# Shaping a minibinder for a Bacillaceae HD domain-containing protein

The target was an HD domain-containing protein from Bacillaceae.

Target sequence: MSVIQKAISFAAKAHKNQYRKSTDIPYITHPFAVGMLLQEAKCTDAVVAAGILHDTIEDTSTTFEELTEHFGVQIANLVRVASEHDKSLPWSQRKQHTIDMLKDAN

Starting minibinder sequence: MDIYYDFLMGLIDFLEEEYGTPETRDLIRYSRRAAREARRNGSVSERTARRLRRAAERLEDDYDEILDPLKYAFLAYGERVSDAGLYEFFYR

A model of the two together, with the target as the first chain:
Amino acid sequence: MSVIQKAISFAAKAHKNQYRKSTDIPYITHPFAVGMLLQEAKCTDAVVAAGILHDTIEDTSTTFEELTEHFGVQIANLVRVASEHDKSLPWSQRKQHTIDMLKDAN
Amino acid sequence: MDIYYDFLMGLIDFLEEEYGTPETRDLIRYSRRAAREARRNGSVSERTARRLRRAAERLEDDYDEILDPLKYAFLAYGERVSDAGLYEFFYR
């Protein structure tokens, strides 16, 4: 099982029963879109996985320790940094900003 | 690397863990088979698509938690690989 496949499964579980605002589209589509853009930008699998996981600490009960246990400290740190910066932006800009930050952290 | 394949398989792994029951077993089995065929061959065989559609139809509205995310994932993958069969099993 690839780290990307594992990250998707983890994020789907963490965001279970969450939906995008004002739609019936499952929330998992958001982290998948971030992962897609990072892979298209030729980011490493670790960065792609972190992009998929980036809202788990902020929007779910997921902890930094839990991410470290499942994905290691490198990915967990990337998620924490991305999560902290997203708080300062309007939701409409968060996806692109997260992508830009993770590309620079690569 | 095929992130659409990884997305579909990661989602199916989650759905099996959370919603795996005798009623959803065929849906999960044929979803995995369809994903593997799509990755390997660029398309899903007519037999697998038919089995997947029938499995989804048996569950209908009572299983939105498993059907809605699968529908999204297969539509995205079907458009990527231009496989009308994947699209059709959720809309026909």
């Amino acid at each position: 099982m690839s780290v990307i496949q594992k990250a998707i499964s983890f994020a789907a579980k963490a965001h279970k029963n969450q939906y995008r605002k004002s739609t019936d589209i499952p929330y998992i589509t958001h982290p998948f879109a971030v992962g897609m853009l990072l892979q298209e930008a030729k980011c490493t699998d670790a960065v792609v996985a972190a992009g998929i996981l980036h809202d788990t600490i902020e929007d779910t009960s997921t902890t930094f320790e839990e991410l470290t246990e499942h994905f290691g400290v490198q990915i967990a740190n990337l998620v924490r940094v991305a999560s902290e910066h997203d708080k300062s932006l309007p939701w409409s800009q968060r996806k692109q900003h997260t992508i830009d930050m993770l590309k620079d952290a690569n | 690397m095929d992130i659409y394949y990884d997305f579909l398989m990661g989602l199916i792994d989650f759905l099996e863990e959370e919603y795996g029951t005798p009623e959803t077993r065929d849906l999960i089995r044929y979803s995995r088979r369809a994903a593997r065929e799509a990755r390997r061959n660029g398309s899903v065989s007519e037999r697998t698509a038919r089995r997947l559609r029938r499995a989804a139809e048996r569950l209908e509205d009572d299983y939105d938690e498993i059907l809605d995310p699968l529908k999204y994932a297969f539509l995205a993958y079907g458009e990527r690989v231009s496989d009308a069969g994947l699209y059709e099993f959720f809309y026909r």

Nothing here was measured experimentally; all structures and binding effects are computational predictions.

## 1. Met1Leu

Replacing the binder's Met1 with leucine left predicted affinity essentially unchanged. The substitution exchanged one hydrophobic side chain for another in the N-terminal loop, and neither version could be placed reliably on the target. The starting design remained the incumbent, the best design so far and the basis for the next variant.

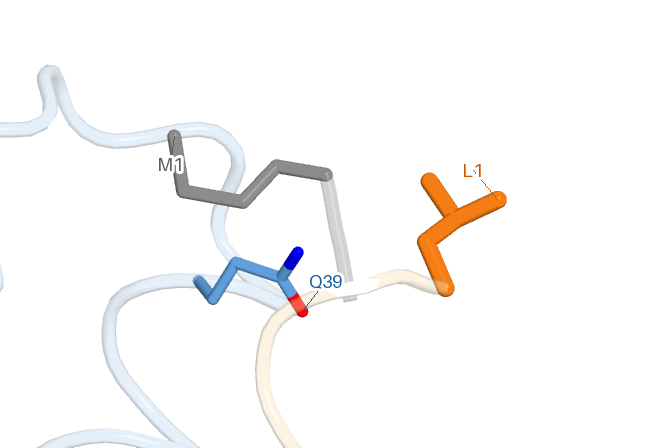
Met1Leu near target Gln39, with the binders superimposed, the old side chain in gray, the new one in orange and the target in blue. These views use one predicted model apiece and draw its polar contacts as dashes; the discussion ignores those that don't recur across predictions.

## 2. Ile3Ser

Ile3Ser, in the binder's first helix, was predicted to be harmful. Serine is smaller, more polar and generally less suited to helices than isoleucine. With no dependable binding mode for either design, however, the loss could not be traced to a contact.

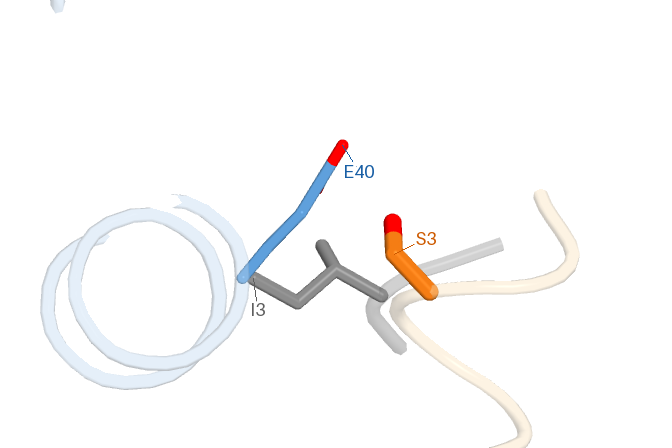
Ile3Ser in superimposed binders, with target Glu40.

## 3. Ile3Val

With valine in place of binder Ile3, predicted affinity fell. This substitution kept the branched, hydrophobic character and removed just one carbon. Docking remained uncertain, so the reason that carbon mattered was unclear.

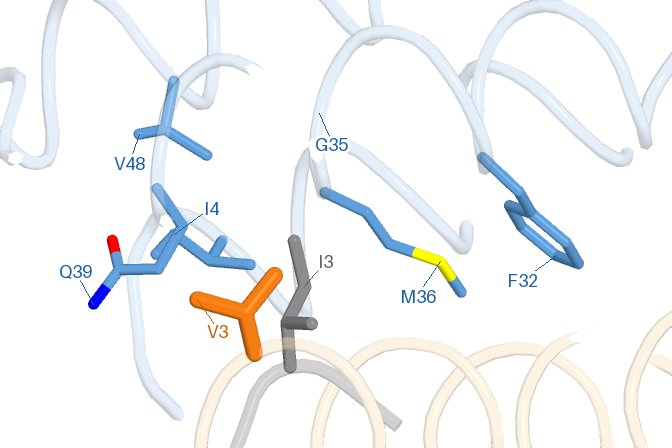
Ile3Val with target Ile4, Phe32, Gly35, Met36, Gln39 and Val48.

## 4. Glu18Asn

Glu18Asn, farther along the binder's first helix, brought a predicted loss. Asparagine shortened the side chain and removed its negative charge. Neither model was certain enough to show which change was responsible.

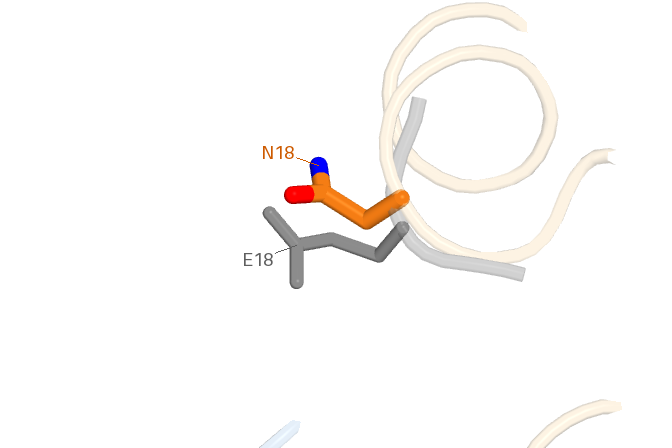
Glu18Asn in superimposed binders, with no target residue near enough to draw.

## 5. Glu18Phe

Predicted affinity decreased when binder Glu18 became phenylalanine. An aromatic ring offered a broad nonpolar surface in place of the carboxylate, but the binder still found no well-defined position on the target.

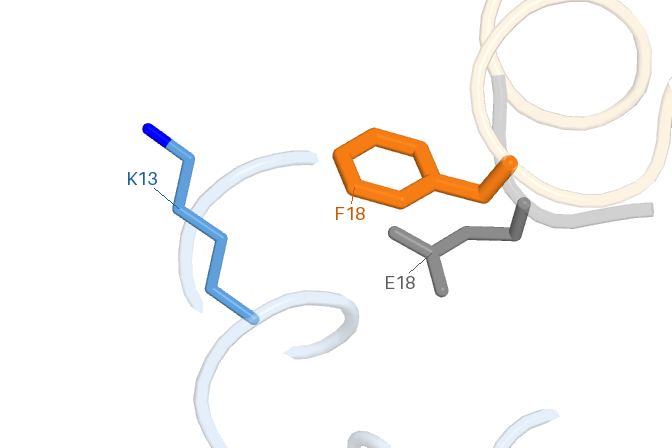
Glu18Phe in superimposed binders, with target Lys13.

## 6. Phe14Gln

Changing Phe14 to glutamine in the binder's first helix lowered predicted affinity. A flexible polar amide replaced a flat hydrophobic ring. Lost packing surface was a possible cause, though there were no trustworthy contacts to confirm it.

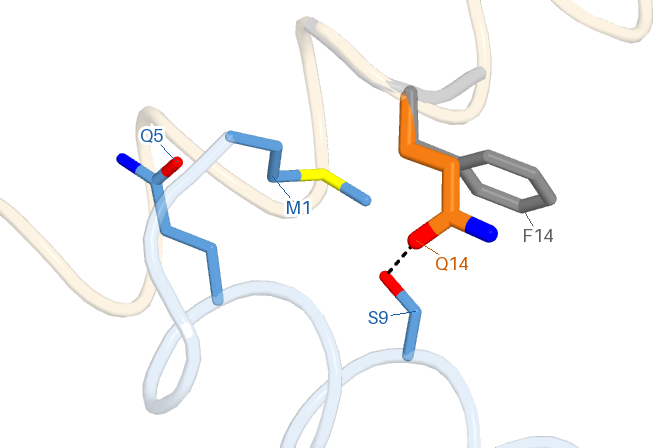
Phe14Gln in superimposed binders, with target Met1, Gln5 and Ser9.

## 7. Glu65Gln

Glu65Gln, in the binder's fourth helix, was predicted to be harmless but offered no advantage. It removed a negative charge while nearly preserving the side chain's shape. The binding mode stayed unresolved, and the substitution was not kept.

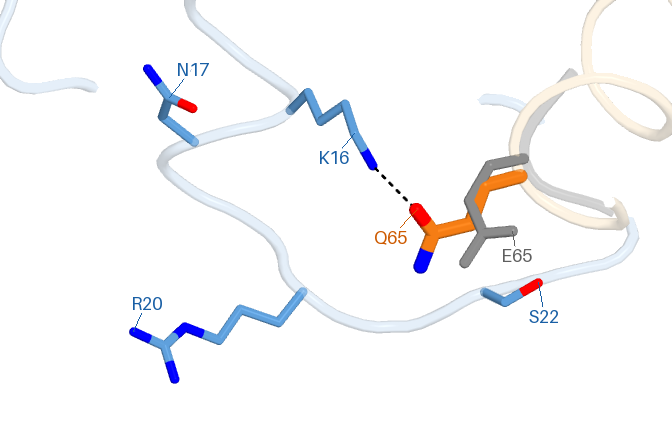
Glu65Gln with target Lys16, Asn17, Arg20 and Ser22.

## 8. Ile3Leu

Leucine in place of binder Ile3 produced a predicted loss. The two residues have the same size but branch at different carbons. Together with serine and valine, this suggested a preference for isoleucine's particular shape, although the uncertain models could not show why.

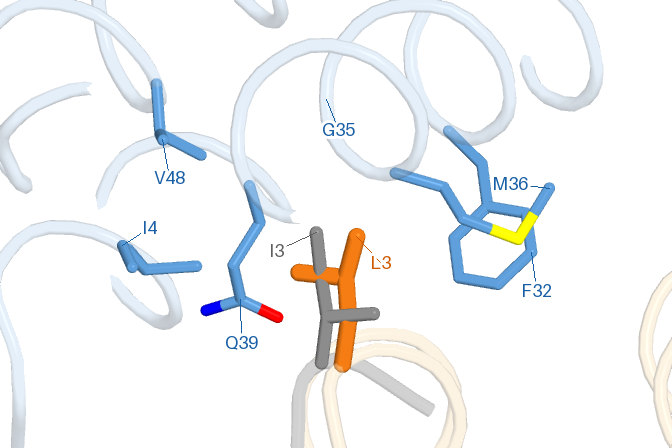
Ile3Leu with target Ile4, Phe32, Gly35, Met36, Gln39 and Val48.

## 9. Phe7His

Predicted affinity fell with Phe7His, in the binder's first helix. Histidine retained an aromatic ring, but a smaller and more polar one. The position may have favored hydrophobicity, though neither design docked convincingly.

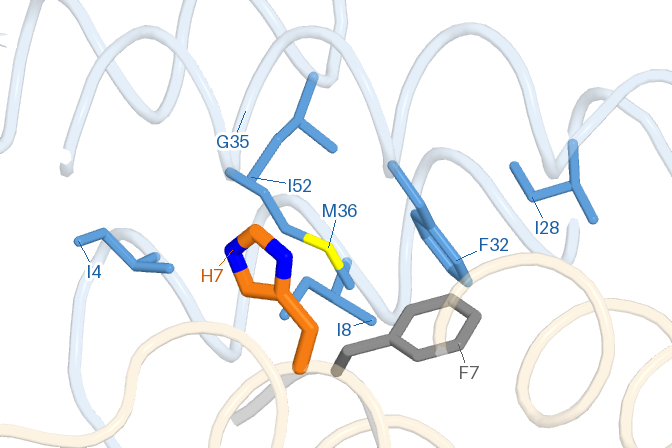
Phe7His with target residues including Ile8, Ile28, Phe32 and Met36.

## 10. Gly10His

Gly10His was predicted to be harmful. It added a bulky ring where the binder's first helix had carried no side chain. Crowding was conceivable, but without a reliable placement it remained a guess.

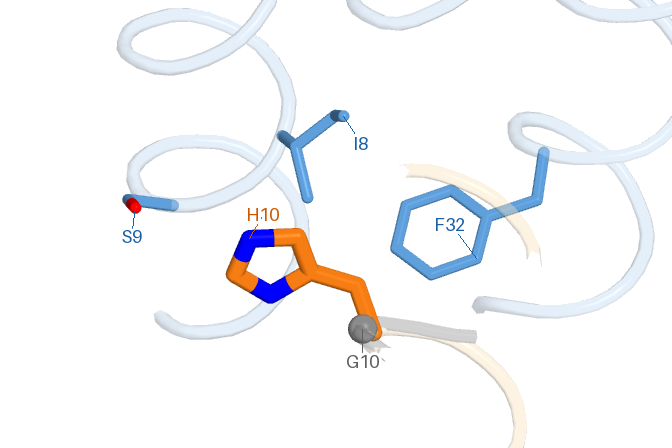
Gly10His in superimposed binders, with target Ile8, Ser9 and Phe32.

## 11. Glu18Gln

Converting binder Glu18 to glutamine decreased predicted affinity. Glutamine preserved glutamate's length while removing its charge. Since asparagine and phenylalanine had also done worse, the charge seemed important, even though no partner on the target could be firmly assigned.

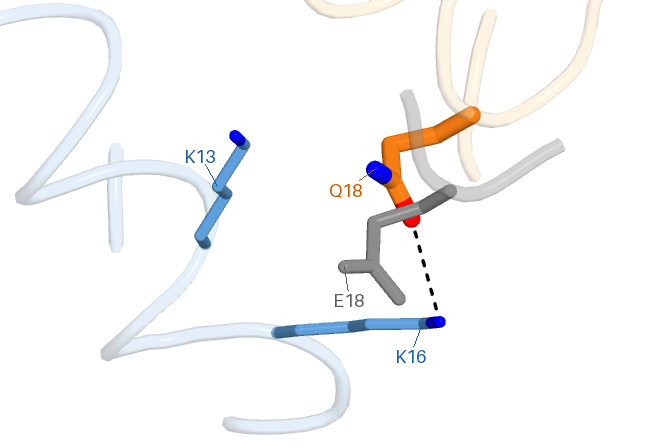
Glu18Gln with target Lys13 and Lys16.

## 12. Tyr72Ser

Tyr72Ser, in the binder's fourth helix, gave a predicted loss. Serine kept a hydroxyl group but lacked tyrosine's ring and reach. Contacts were too uncertain to explain the result, and the starting design was still the incumbent.

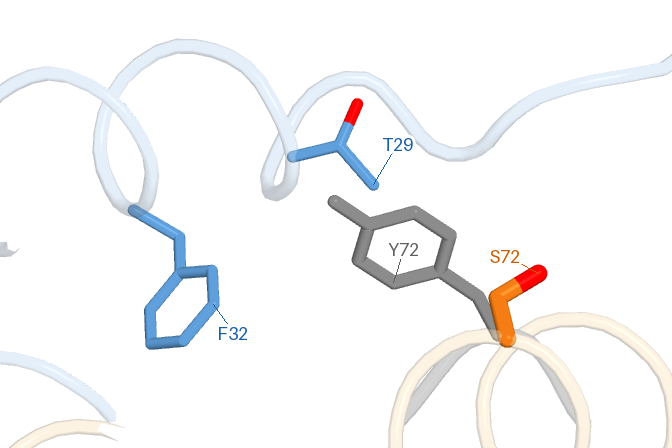
Tyr72Ser with target Thr29 and Phe32.

## 13. Pro69Tyr

With Pro69Tyr, also in the binder's fourth helix, predicted affinity rose sharply. The binder now adopted a well-defined position, with Tyr69 resting against Pro26 in a target loop.

Aromatic rings often stack favorably against proline. Removing the binder's own proline may also have steadied its helix, since proline cannot donate a backbone hydrogen bond. This variant could not separate the two effects. It became the incumbent.

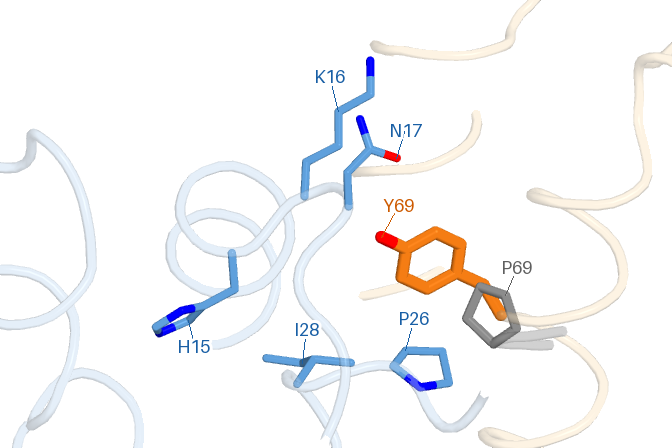
Pro69Tyr with target His15, Lys16, Asn17, Pro26 and Ile28.

## 14. Phe7Leu

Adding Phe7Leu to the new incumbent made little difference to predicted affinity. Binder Phe7 had lain against target Ile8 and Phe32; leucine kept both and also reached Ile4 and Ile52. Elsewhere, binder Ile3 gained contact with target Ile4, while binder Glu18 lost its salt bridge to target Lys13. These changes may have cancelled out, and Phe7 stayed.

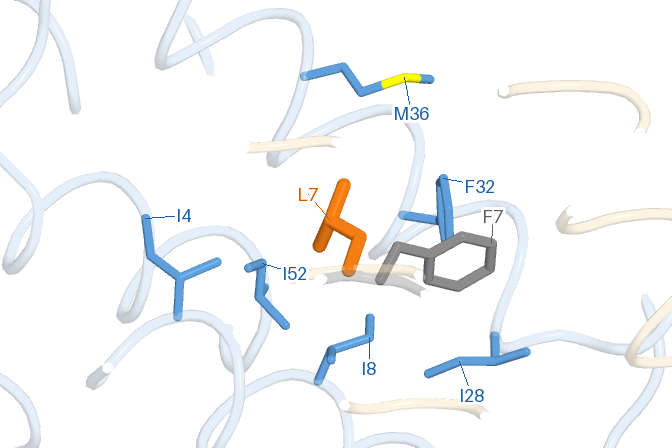
Phe7Leu with target Ile4, Ile8, Ile28, Phe32, Met36 and Ile52.

## 15. Leu11Asn

The modelled interface deteriorated severely with Leu11Asn, in the binder's first helix. Leucine had only grazed target Ile8, Ala12 and Ile28, yet with asparagine the binder no longer had a credible binding mode. A polar amide was probably costly among these nonpolar side chains, which offered it no hydrogen bonds. The substitution was discarded.

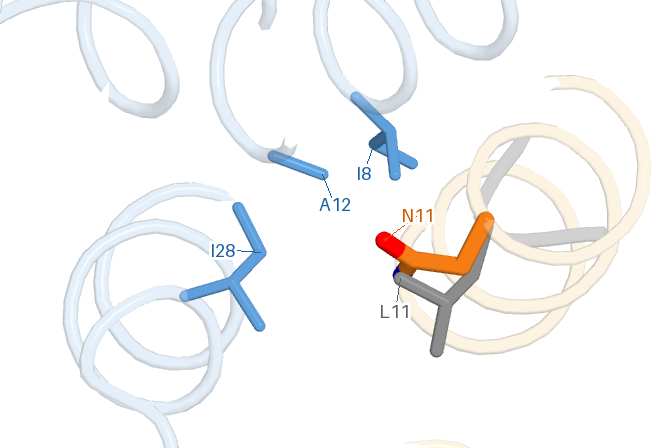
Leu11Asn in superimposed binders, with target Ile8, Ala12 and Ile28.

## 16. Leu11Val

Predicted affinity increased when binder Leu11 became valine. Of leucine's faint contacts, valine retained only the one with target Ile8. The gains appeared elsewhere: binder Phe7 met target Ile28, and binder Glu17 settled against target Lys13.

A smaller side chain that was still hydrophobic may have let the helix sit more snugly. Leu11Val joined Pro69Tyr in the incumbent.

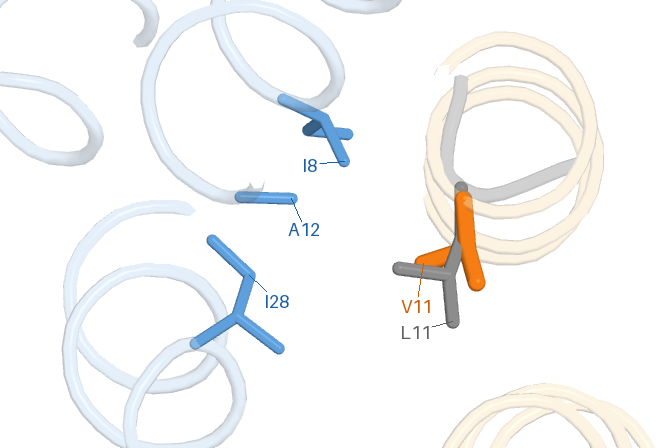
Leu11Val with target Ile8, Ala12 and Ile28.

## 17. Glu17Arg

Glu17Arg, in the binder's first helix, caused a large predicted loss. Glutamate had lain alongside target Lys13 and formed a salt bridge with it, whereas the arginine variant could not be docked reliably. Reversing the charge probably turned attraction into repulsion. The incumbent kept Glu17.

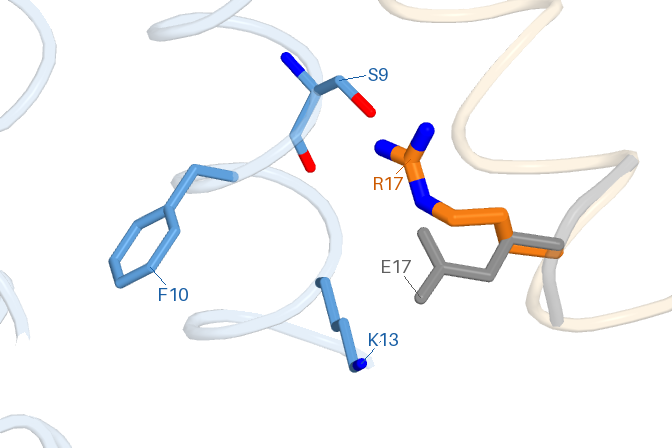
Glu17Arg in superimposed binders, with target Ser9, Phe10 and Lys13.

## 18. Phe7Ile

The modelled interface improved with isoleucine in place of binder Phe7. The new side chain still engaged target Ile8 and Phe32 but exchanged Ile28 for Met36. Binder Val11 now pressed against target Phe32, while binder Ile3 and Tyr4 lost contact with that ring. Ile3 also gained a backbone hydrogen bond to target Gln39.

Because leucine had made little difference here, isoleucine's branching close to the backbone may have fitted better. Leucine was tested before Val11 was present, however, so the comparison was imperfect. Phe7Ile was kept.

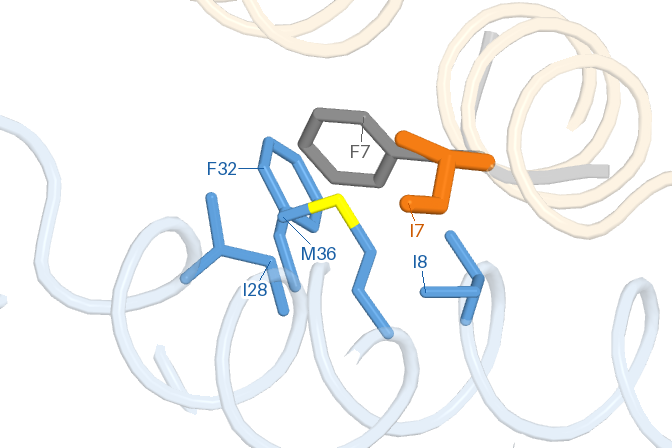
Phe7Ile with target Ile8, Ile28, Phe32 and Met36.

## The final design

The best design overall was Phe7Ile/Leu11Val/Pro69Tyr, with a confidently modelled interface and a large predicted gain over the start.

Final sequence: MDIYYDILMGVIDFLEEEYGTPETRDLIRYSRRAAREARRNGSVSERTARRLRRAAERLEDDYDEILDYLKYAFLAYGERVSDAGLYEFFYR

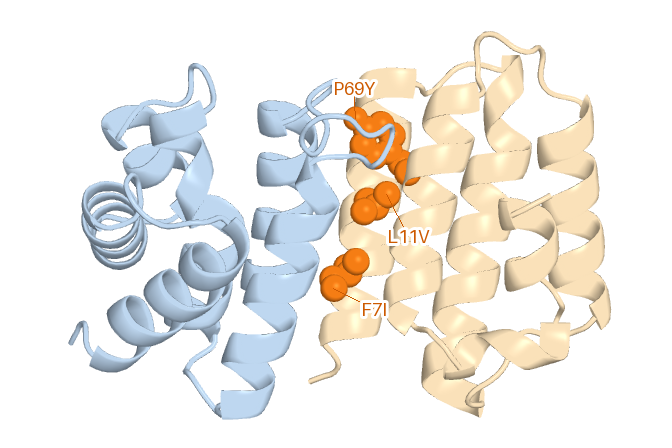
The final complex, with the target in pale blue, the binder in pale orange and the Phe7Ile/Leu11Val/Pro69Tyr side chains as orange spheres.

## What this target wants from a binder

The predictions favored compact, branched hydrophobic side chains in the middle of the binder's first helix. Ile7 covered target Ile8, Phe32 and Met36, with Val11 also meeting Phe32. Nearby, binder Ile3 lay against target Gly35, Met36 and Gln39.

Farther along, they favored negative charge. Binder Glu17 and Glu18 both formed salt bridges with target Lys13, and Glu18 also paired with Lys16. Binder Phe14 rested against those lysines and Ala12. Binder Asp6 and Asp13 made hydrogen bonds to target Ser2 and Gln5, respectively, though neither was varied.

On the fourth helix, they favored aromatic rings. Binder Tyr69 contacted target Pro26 and Ile28 and hydrogen-bonded to the backbone of Asn17, while binder Tyr72 covered target Ile25, Pro26 and Thr29.

The clearest things to avoid in the binder, by these predictions, were a polar residue like asparagine at 11, a positive charge at 17 and proline at 69. Histidine at 7 or 10 and the tested replacements of Ile3, Phe14, Glu18 and Tyr72 were also disfavored, though those results came before the binder had a reliable binding mode.